Binding a STAS/SEC14 domain with a nanobody

An arginine on a strand of the target was the most distinctive residue of this site: in the starting model, a run of acidic nanobody side chains gathered around it. The target was a STAS/SEC14 domain-containing protein from Tamlana, possibly just one domain of it, and the binder was a 117-residue nanobody (VHH). All structures and changes in binding described here were computed, and none was measured.

Target sequence: MKFEDSSIYKELNPEKLVLPFGEFYLTDKFIVAEIYDGEHVDWSKIELLLTKIESFYKKNTKLAYISHRINDYSVNPQIWSHWENTFDFIVASAIVIYKSTTLMNASIEKVFANKSLKRCRSLEEGINWVNNLKEFA

Starting nanobody: QVQLQESGGGLVQAGGSLRLSCAASGSISSIFVYGWYRQAPGKQRELVAVIDDELNDPADSVKGRFTISRDNAKNTVYLQMDSLRPEDTAVYYCNALVLRYGIQQYWGQGTQVTVSS

This is the structural model for those sequences.
């Protein structure tokens, strides 16, 4: 269930970034984000996260963001539009969903996203979709 | 304005099946999510299933027994309920989310489902 316990984790050997609100795994093409249970994701947390991620990579690197929703937390959905106006290195996102409440929330979030946002049922589906993004062509 | 009209509730024996329908009418072009909720006596209303234009997901408590689906031509959402148990007894409500000036919710009147043992 957690990314660290997946077979894909070993193959990718990602860098791990730990913040007070979650664990983030940095690969060549995408980030896997696992927010801790009970958090509320607001702009200050996203700004911190994306600033640290951007500084980790070379200039002009383009990435996808995979929100791996294995825990229960809340998201201010307007973050998706705000993010897109502030940072340009994330070109598309996936949300991996395991619960109907998470699907309800992710459907609301998609309304605020202008860039590609895919709702997925497994981490493999999300990674596969990201690896085939035309935004990387 | 959006109106939601549920139908298909009733009395059924444990192990039986029912299919609930939710017909949407009015200004329905901006509906982007439908949900089914239920409320048993003395309990809080709980989410049972969600469907949008790409995905659907039943709640964990009913996974494997309930299936949500939609017919866009009829503007109708369905809840197929199989292997019913007495604890599924509740009023079932259809819910729709609409994007206009922010996100607005609309609810149906509810339909009673009673599962006898």
């Amino acid at each position: 269930m957690k990314f660290e316990d997946s077979s894909i984790y070993k193959e990718l050997n990602p860098e791990k970034l730990v913040l007070p609100f979650g664990e983030f795994y940095l690969t060549d093409k995408f980030i896997v984000a696992e927010i801790y249970d009970g958090e509320h994701v607001d702009w200050s947390k996203i700004e911190l996260l994306l600033t640290k991620i951007e500084s980790f990579y070379k200039k002009n690197t383009k990435l996808a963001y995979i929100s791996h929703r294995i825990n229960d937390y809340s998201v201010n959905p307007q973050i998706w539009s705000h993010w897109e106006n502030t940072f340009d290195f994330i070109v598309a996102s996936a949300i991996v969903i395991y619960k109907s409440t998470t699907l309800m929330n992710a459907s609301i979030e998609k309304v605020f996203a202008n860039k590609s946002l895919k709702r997925c049922r497994s981490l493999e589906e999300g990674i596969n979709w990201v690896n085939n993004l035309k935004e990387f062509a | 304005q959006v109106q939601l009209q549920e139908s298909g509730g009733g009395l059924v024996q444990a192990g039986g099946s029912l299919r609930l329908s939710c017909a949407a009418s009015g200004s329905i072009s901006s509906i982007f999510v439908y949900g089914w909720y239920r409320q048993a006596p003395g309990k809080q209303r709980e989410l049972v299933a969600v469907i949008d234009d790409e995905l659907n997901d039943p709640a964990d408590s009913v996974k494997g027994r309930f299936t949500i689906s939609r017919d866009n031509a009829k503007n109708t959402v369905y809840l197929q309920m199989d292997s019913l148990r007495p604890e599924d007894t509740a009023v079932y409500y259809c819910n729709a989310l609409v994007l206009r000036y922010g996100i607005q919710q609309y609810w149906g009147q509810g339909t009673q489902v009673t599962v006898s043992s």

Residues are numbered sequentially along each chain, without an antibody numbering scheme. The arginine was target R119, met by D52, D53 and E54 of the binder's CDR2. Beside its strand lay a helical face formed by target S100, T101, L103, M104, S107, I108, V111 and F112. The binder covered much of this face with hydrophobic side chains from all three CDRs and with framework residue L47. Each step made one or more swaps in the current lead, the best design up to that point.

1. The D57→S variant, altered in CDR2, was predicted to bind the target far better than the starting design. The aspartate had rested on target S100, hydrogen-bonded to its backbone and formed a salt bridge with target R121. Serine gave up the salt bridge, kept the hydrogen bond and also touched target L103. Nearby, binder E54 gained a salt bridge with target K118 and settled against R119, hydrogen-bonding to its backbone. A small, neutral residue may have let this already acidic loop sit more snugly. The variant became the current lead.

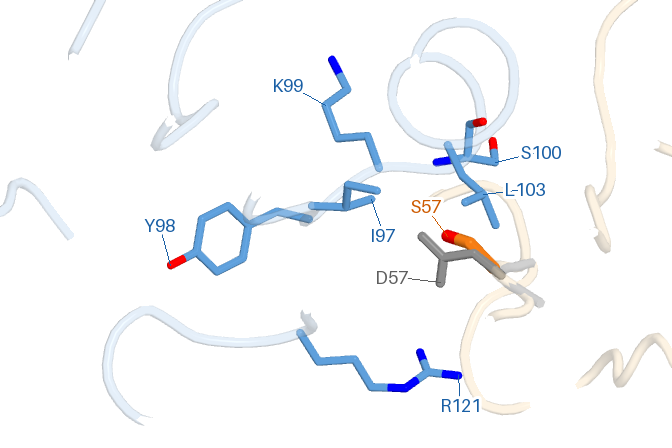
D57→S near target S100, L103 and R121, with the old side chain in gray, the new one in orange and target residues in blue. Dashes in these pictures mark polar contacts in a single prediction; the description keeps to bonds found in a majority of the models.

2. L55→W in the binder's CDR2 gave what was likely a far poorer binder than the current lead. The leucine had nestled between target L103 and the stretch of R119, C120 and R121, bridging helix and strand. With tryptophan, the complex could not be modelled reliably. The large, rigid ring may have been hard to accommodate there, and the swap was dropped.

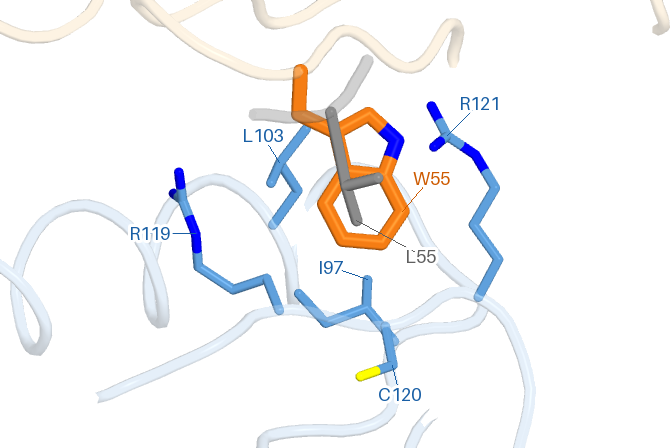
L55→W beside target L103, R119, C120 and R121.

3. After L55→W together with L97→I in CDR3, the binder was expected to show a large loss in affinity. In the current lead, L97 lay against target M104 and I108, but the variant had no dependable placement on the target. Since the tryptophan alone had done as much, this step said little about isoleucine. Neither swap was kept.

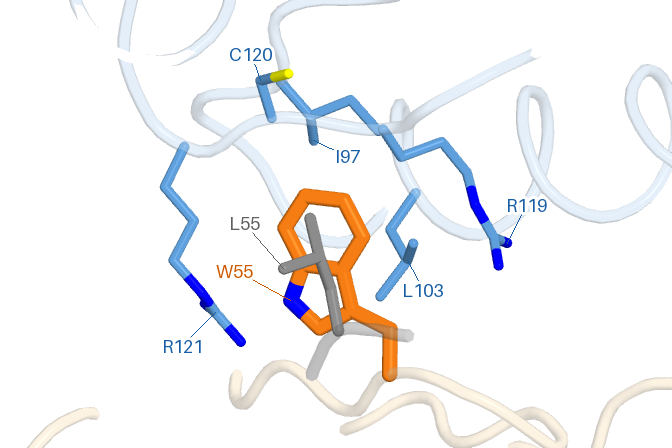
L55→W, one swap of this pair, near target I97, L103 and R119.

4. Put simply, F32→D in CDR1 combined with L55→W made the binder stick far less tightly in the prediction. F32 had covered target S107, I108 and V111, while L55 had joined helix to strand. Once both were replaced, no trustworthy binding arrangement emerged. The aspartate's share could not be separated from the tryptophan's, and the current lead stood.

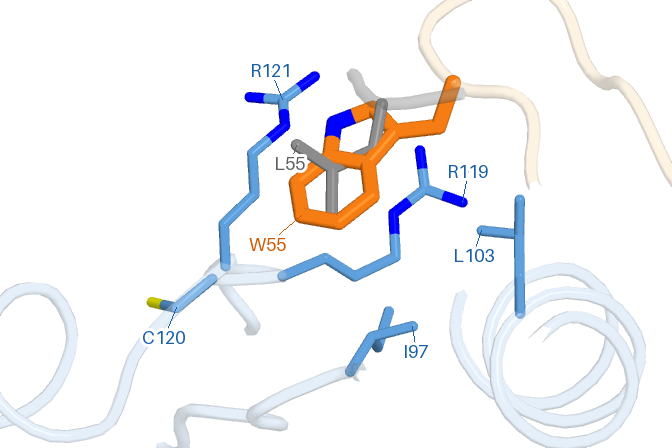
L55→W, shown without the accompanying swap, near target L103, C120 and R121.

5. The variant with F32→D alone probably bound far worse, according to the model. Where the ring had lain across target S107, I108 and V111, aspartate made no lasting contact. Binder L99 reached target I108, but binder V33 lost S107, and binder E54 lost its salt bridge to K118 and its hydrogen bond to the R119 backbone. A short, charged side chain was presumably a poor cover for this greasy patch. F32 stayed.

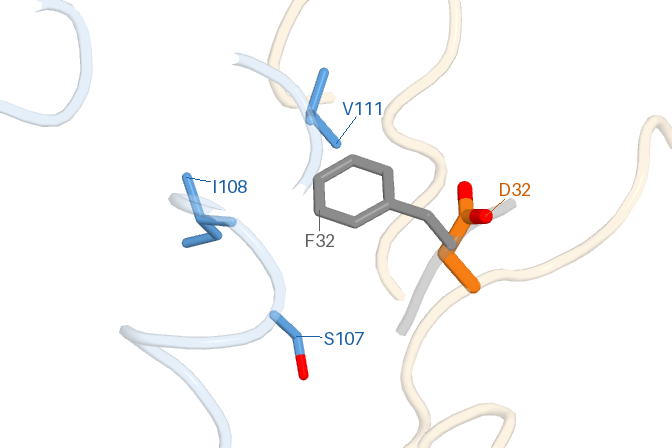
F32→D opposite target S107, I108 and V111.

6. L97→I on its own yielded what was likely a much weaker binder than the current lead. Leucine had touched target M104 and I108, whereas the isoleucine variant could not be positioned with any certainty. The two residues are isomers, but isoleucine branches right next to the backbone. Shape may therefore have mattered as well as hydrophobicity, though no contacts were available to confirm it. The swap was discarded.

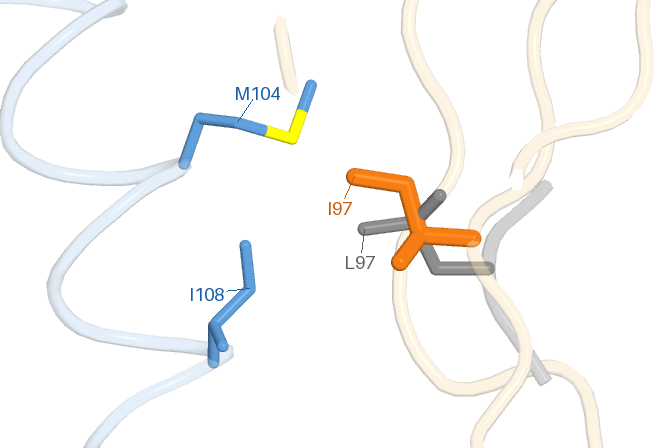
L97→I next to target M104 and I108.

7. After V50→A in CDR2, the predicted affinity fell sharply. Valine had touched target S100, L103 and M104, and alanine reached only S100 and L103. Binder L47 picked up a contact with M104, while binder E54 lost its salt bridge with target K118. Removing two methyl groups probably left a hollow against the helix that L47 could not make good. Valine was retained.

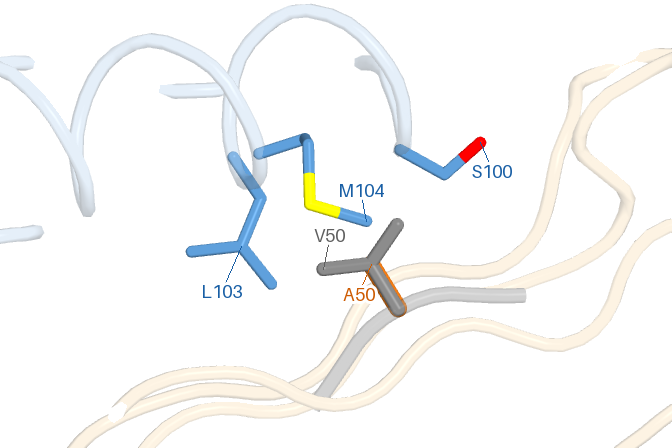
V50→A facing target S100, L103 and M104.

8. Pairing L55→W with L99→V in CDR3 made the binder, as modelled, hold the target far less tightly. This time the tryptophan could be placed, keeping the leucine's partners and adding target I97. V99 touched target V111 as L99 had, and binder I103 gained target F112. However, binder V33 and D52 no longer pressed against target S107, and the salt bridge from binder E54 to target K118 disappeared. The ring may have found room by nudging its neighbours away, although the pair did not isolate its effect. Both swaps were set aside.

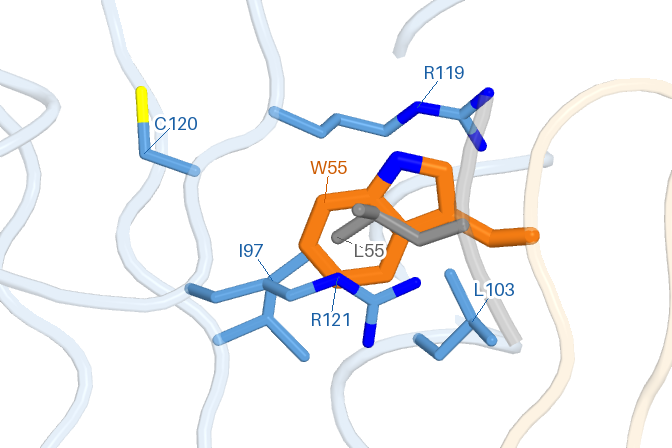
L55→W among target I97, L103, R119, C120 and R121.

9. The L97→F and L99→V variant, with both swaps in CDR3, was predicted to bind better than the current lead. F97 met target M104 and I108, just as leucine had, and V99 remained on target V111. Binder I103 shifted from target I108 to V111 and F112. A broader ring beside a smaller neighbour may have fitted the helix more closely, but neither swap was tested alone, so the credit belonged to the pair. This variant, which also carried S57, became the current lead.

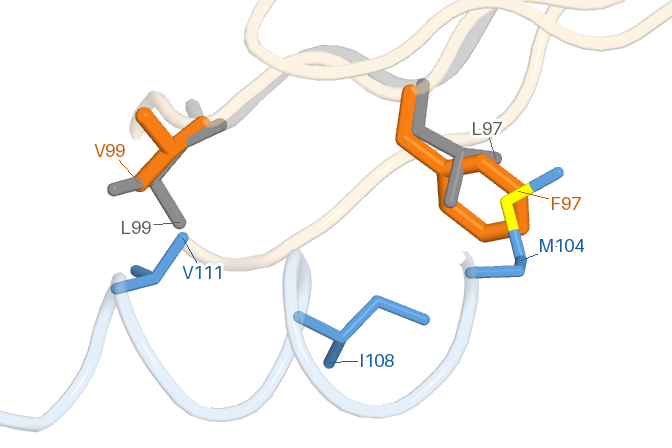
L97→F and L99→V along target M104, I108 and V111.

10. F32→R in the binder produced a design expected to bind far more poorly than the current lead. Arginine kept the ring's contact with target V111 but lost S107 and I108. Binder E54 found a salt bridge with target K110, and binder V99 reached F112, but binder D53 lost its salt bridge to target R119 and E54 lost its close fit and backbone hydrogen bond there. With both charges faring badly at position 32, the patch appeared to prefer a broad, nonpolar partner. The swap was not kept.

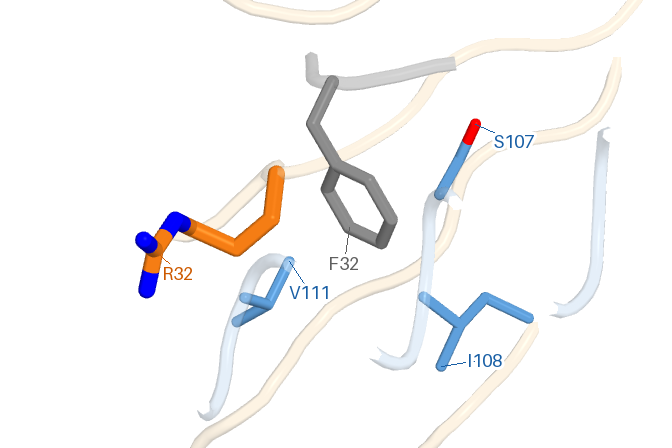
F32→R opposite target S107, I108 and V111.

11. After S57→A, the binder showed roughly the same computed affinity as the current lead. Alanine still touched target S100 but lacked serine's hydrogen bond to that backbone and its contact with L103. Binder L55 gained a contact with target I97. The hydroxyl thus seemed dispensable, suggesting that smallness and lack of charge were what counted. With no clear gain, S57 stayed.

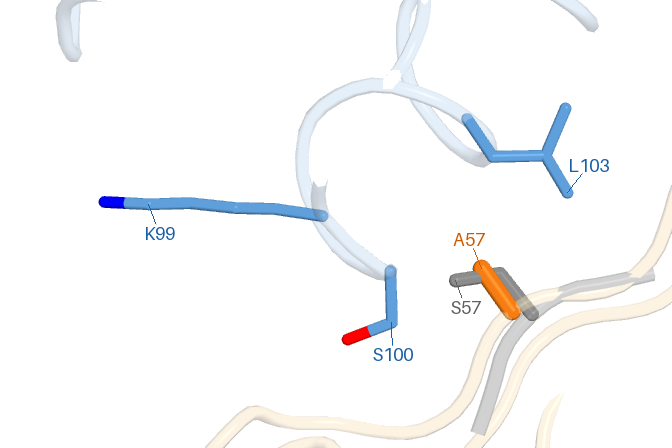
S57→A near target K99, S100 and L103.

12. In short, F32→N together with V50→Y was predicted to loosen the binder's grip greatly. F32 had covered target S107, I108 and V111, and V50 had sat against S100, L103 and M104. The double variant gave no credible model of the complex. Asparagine may have been too polar, or tyrosine too bulky, but their effects could not be told apart. Neither was carried forward.

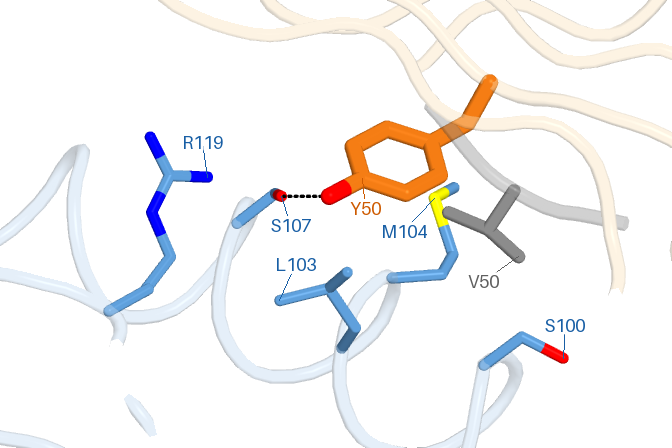
V50→Y, one swap of this pair, near target S100, L103 and M104.

13. The S57→D variant, which restored the starting residue, probably bound worse than the current lead in the model. Aspartate kept the hydrogen bond to the target S100 backbone and regained the R121 salt bridge, but lost L103. Binder E54 lost its close fit and backbone hydrogen bond at target R119, and binder L55 let go of C120. This largely mirrored step 1 and suggested that the salt bridge came at the expense of the loop's fit along the strand. Serine was kept.

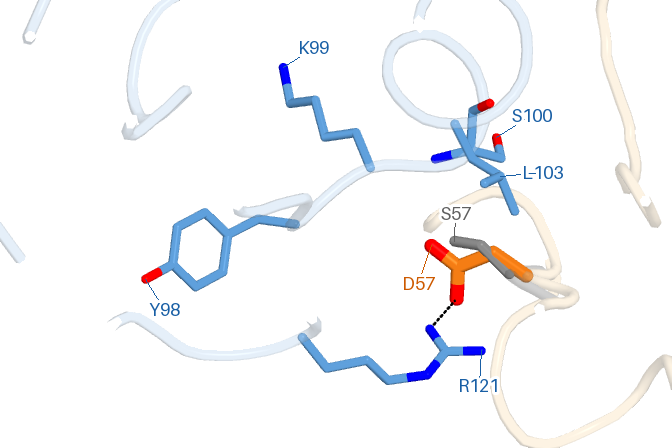
S57→D near target S100, L103 and R121.

14. N56→S in the binder's CDR2 was likely on par with the current lead in predicted binding. Both residues hydrogen-bonded to target R121 through the backbone, and no other contact changed. A bond of that kind can survive a change of side chain, which plausibly explained the tolerance. N56 remained.

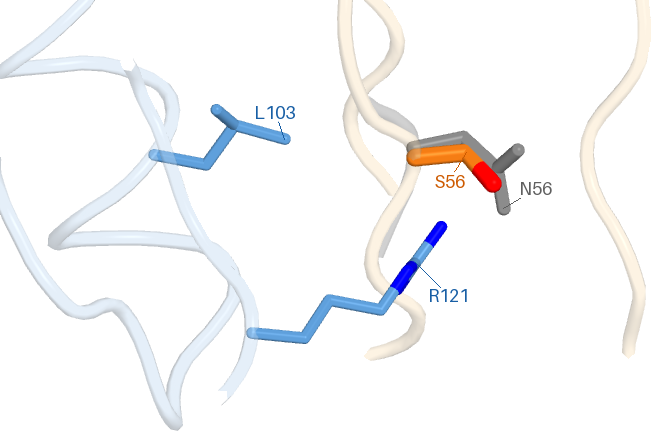
N56→S near target L103 and R121.

15. After V33→W in CDR1 and V50→T in CDR2, the model indicated a large loss in affinity. W33 touched target M104 and S107, the same partners as the much smaller valine. T50 kept target S100 but lost L103 and M104, and binder I103 moved from target V111 to I108. Threonine's hydroxyl may have suited the nonpolar surface poorly, or the tryptophan may have crowded the interface, and this step could not distinguish the two. Both swaps were dropped.

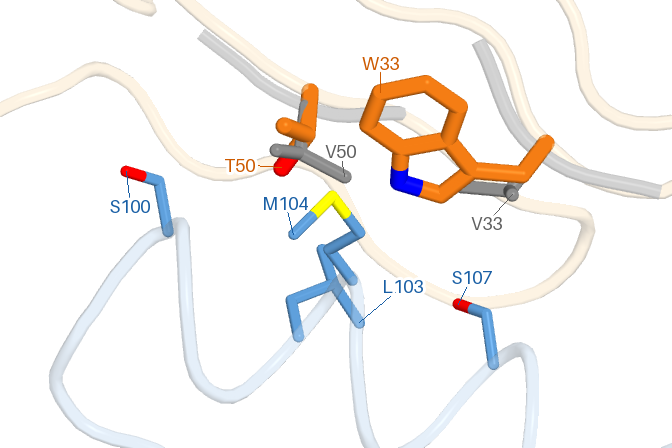
V33→W and V50→T facing target S100, L103, M104 and S107.

The best design overall was the one from step 9, carrying D57→S, L97→F and L99→V. It was predicted to bind far better than the starting nanobody, although its modelled interface was only moderately certain.

Final nanobody: QVQLQESGGGLVQAGGSLRLSCAASGSISSIFVYGWYRQAPGKQRELVAVIDDELNSPADSVKGRFTISRDNAKNTVYLQMDSLRPEDTAVYYCNAFVVRYGIQQYWGQGTQVTVSS

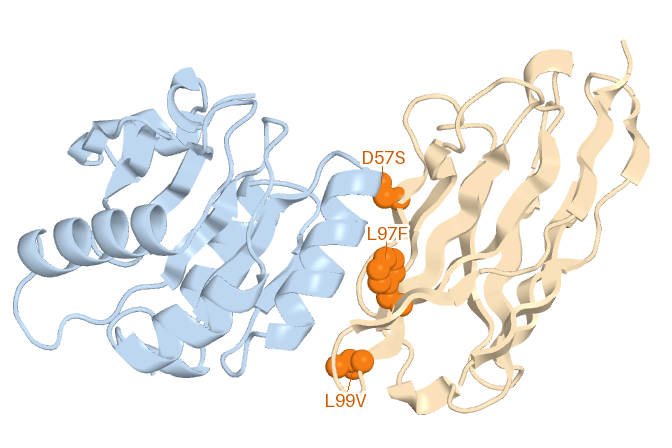
The whole final complex, with the target in pale blue, the binder in pale orange and the side chains that differ from the start as orange spheres.

For this target, the predictions favored well-fitted hydrophobic cover on the helix. That meant binder F32 over target I108 and V111, binder V50 against L103 and M104, and binder L55 between helix and strand. In CDR3 they favored F97 and V99 as a pair, with binder I103 reaching target V111 and F112. Binder D52, D53 and E54 supplied acidic partners for target R119, though they were never varied. Position 57 did best with a small, neutral residue, serine or alanine, and position 56 accepted asparagine or serine.

The predictions argued against charge at binder position 32, alanine at 50, tryptophan at 55, isoleucine at 97 and aspartate at 57, despite its salt bridge. Asparagine at 32, tryptophan at 33, and tyrosine or threonine at 50 fared badly in combinations and remain untested on their own.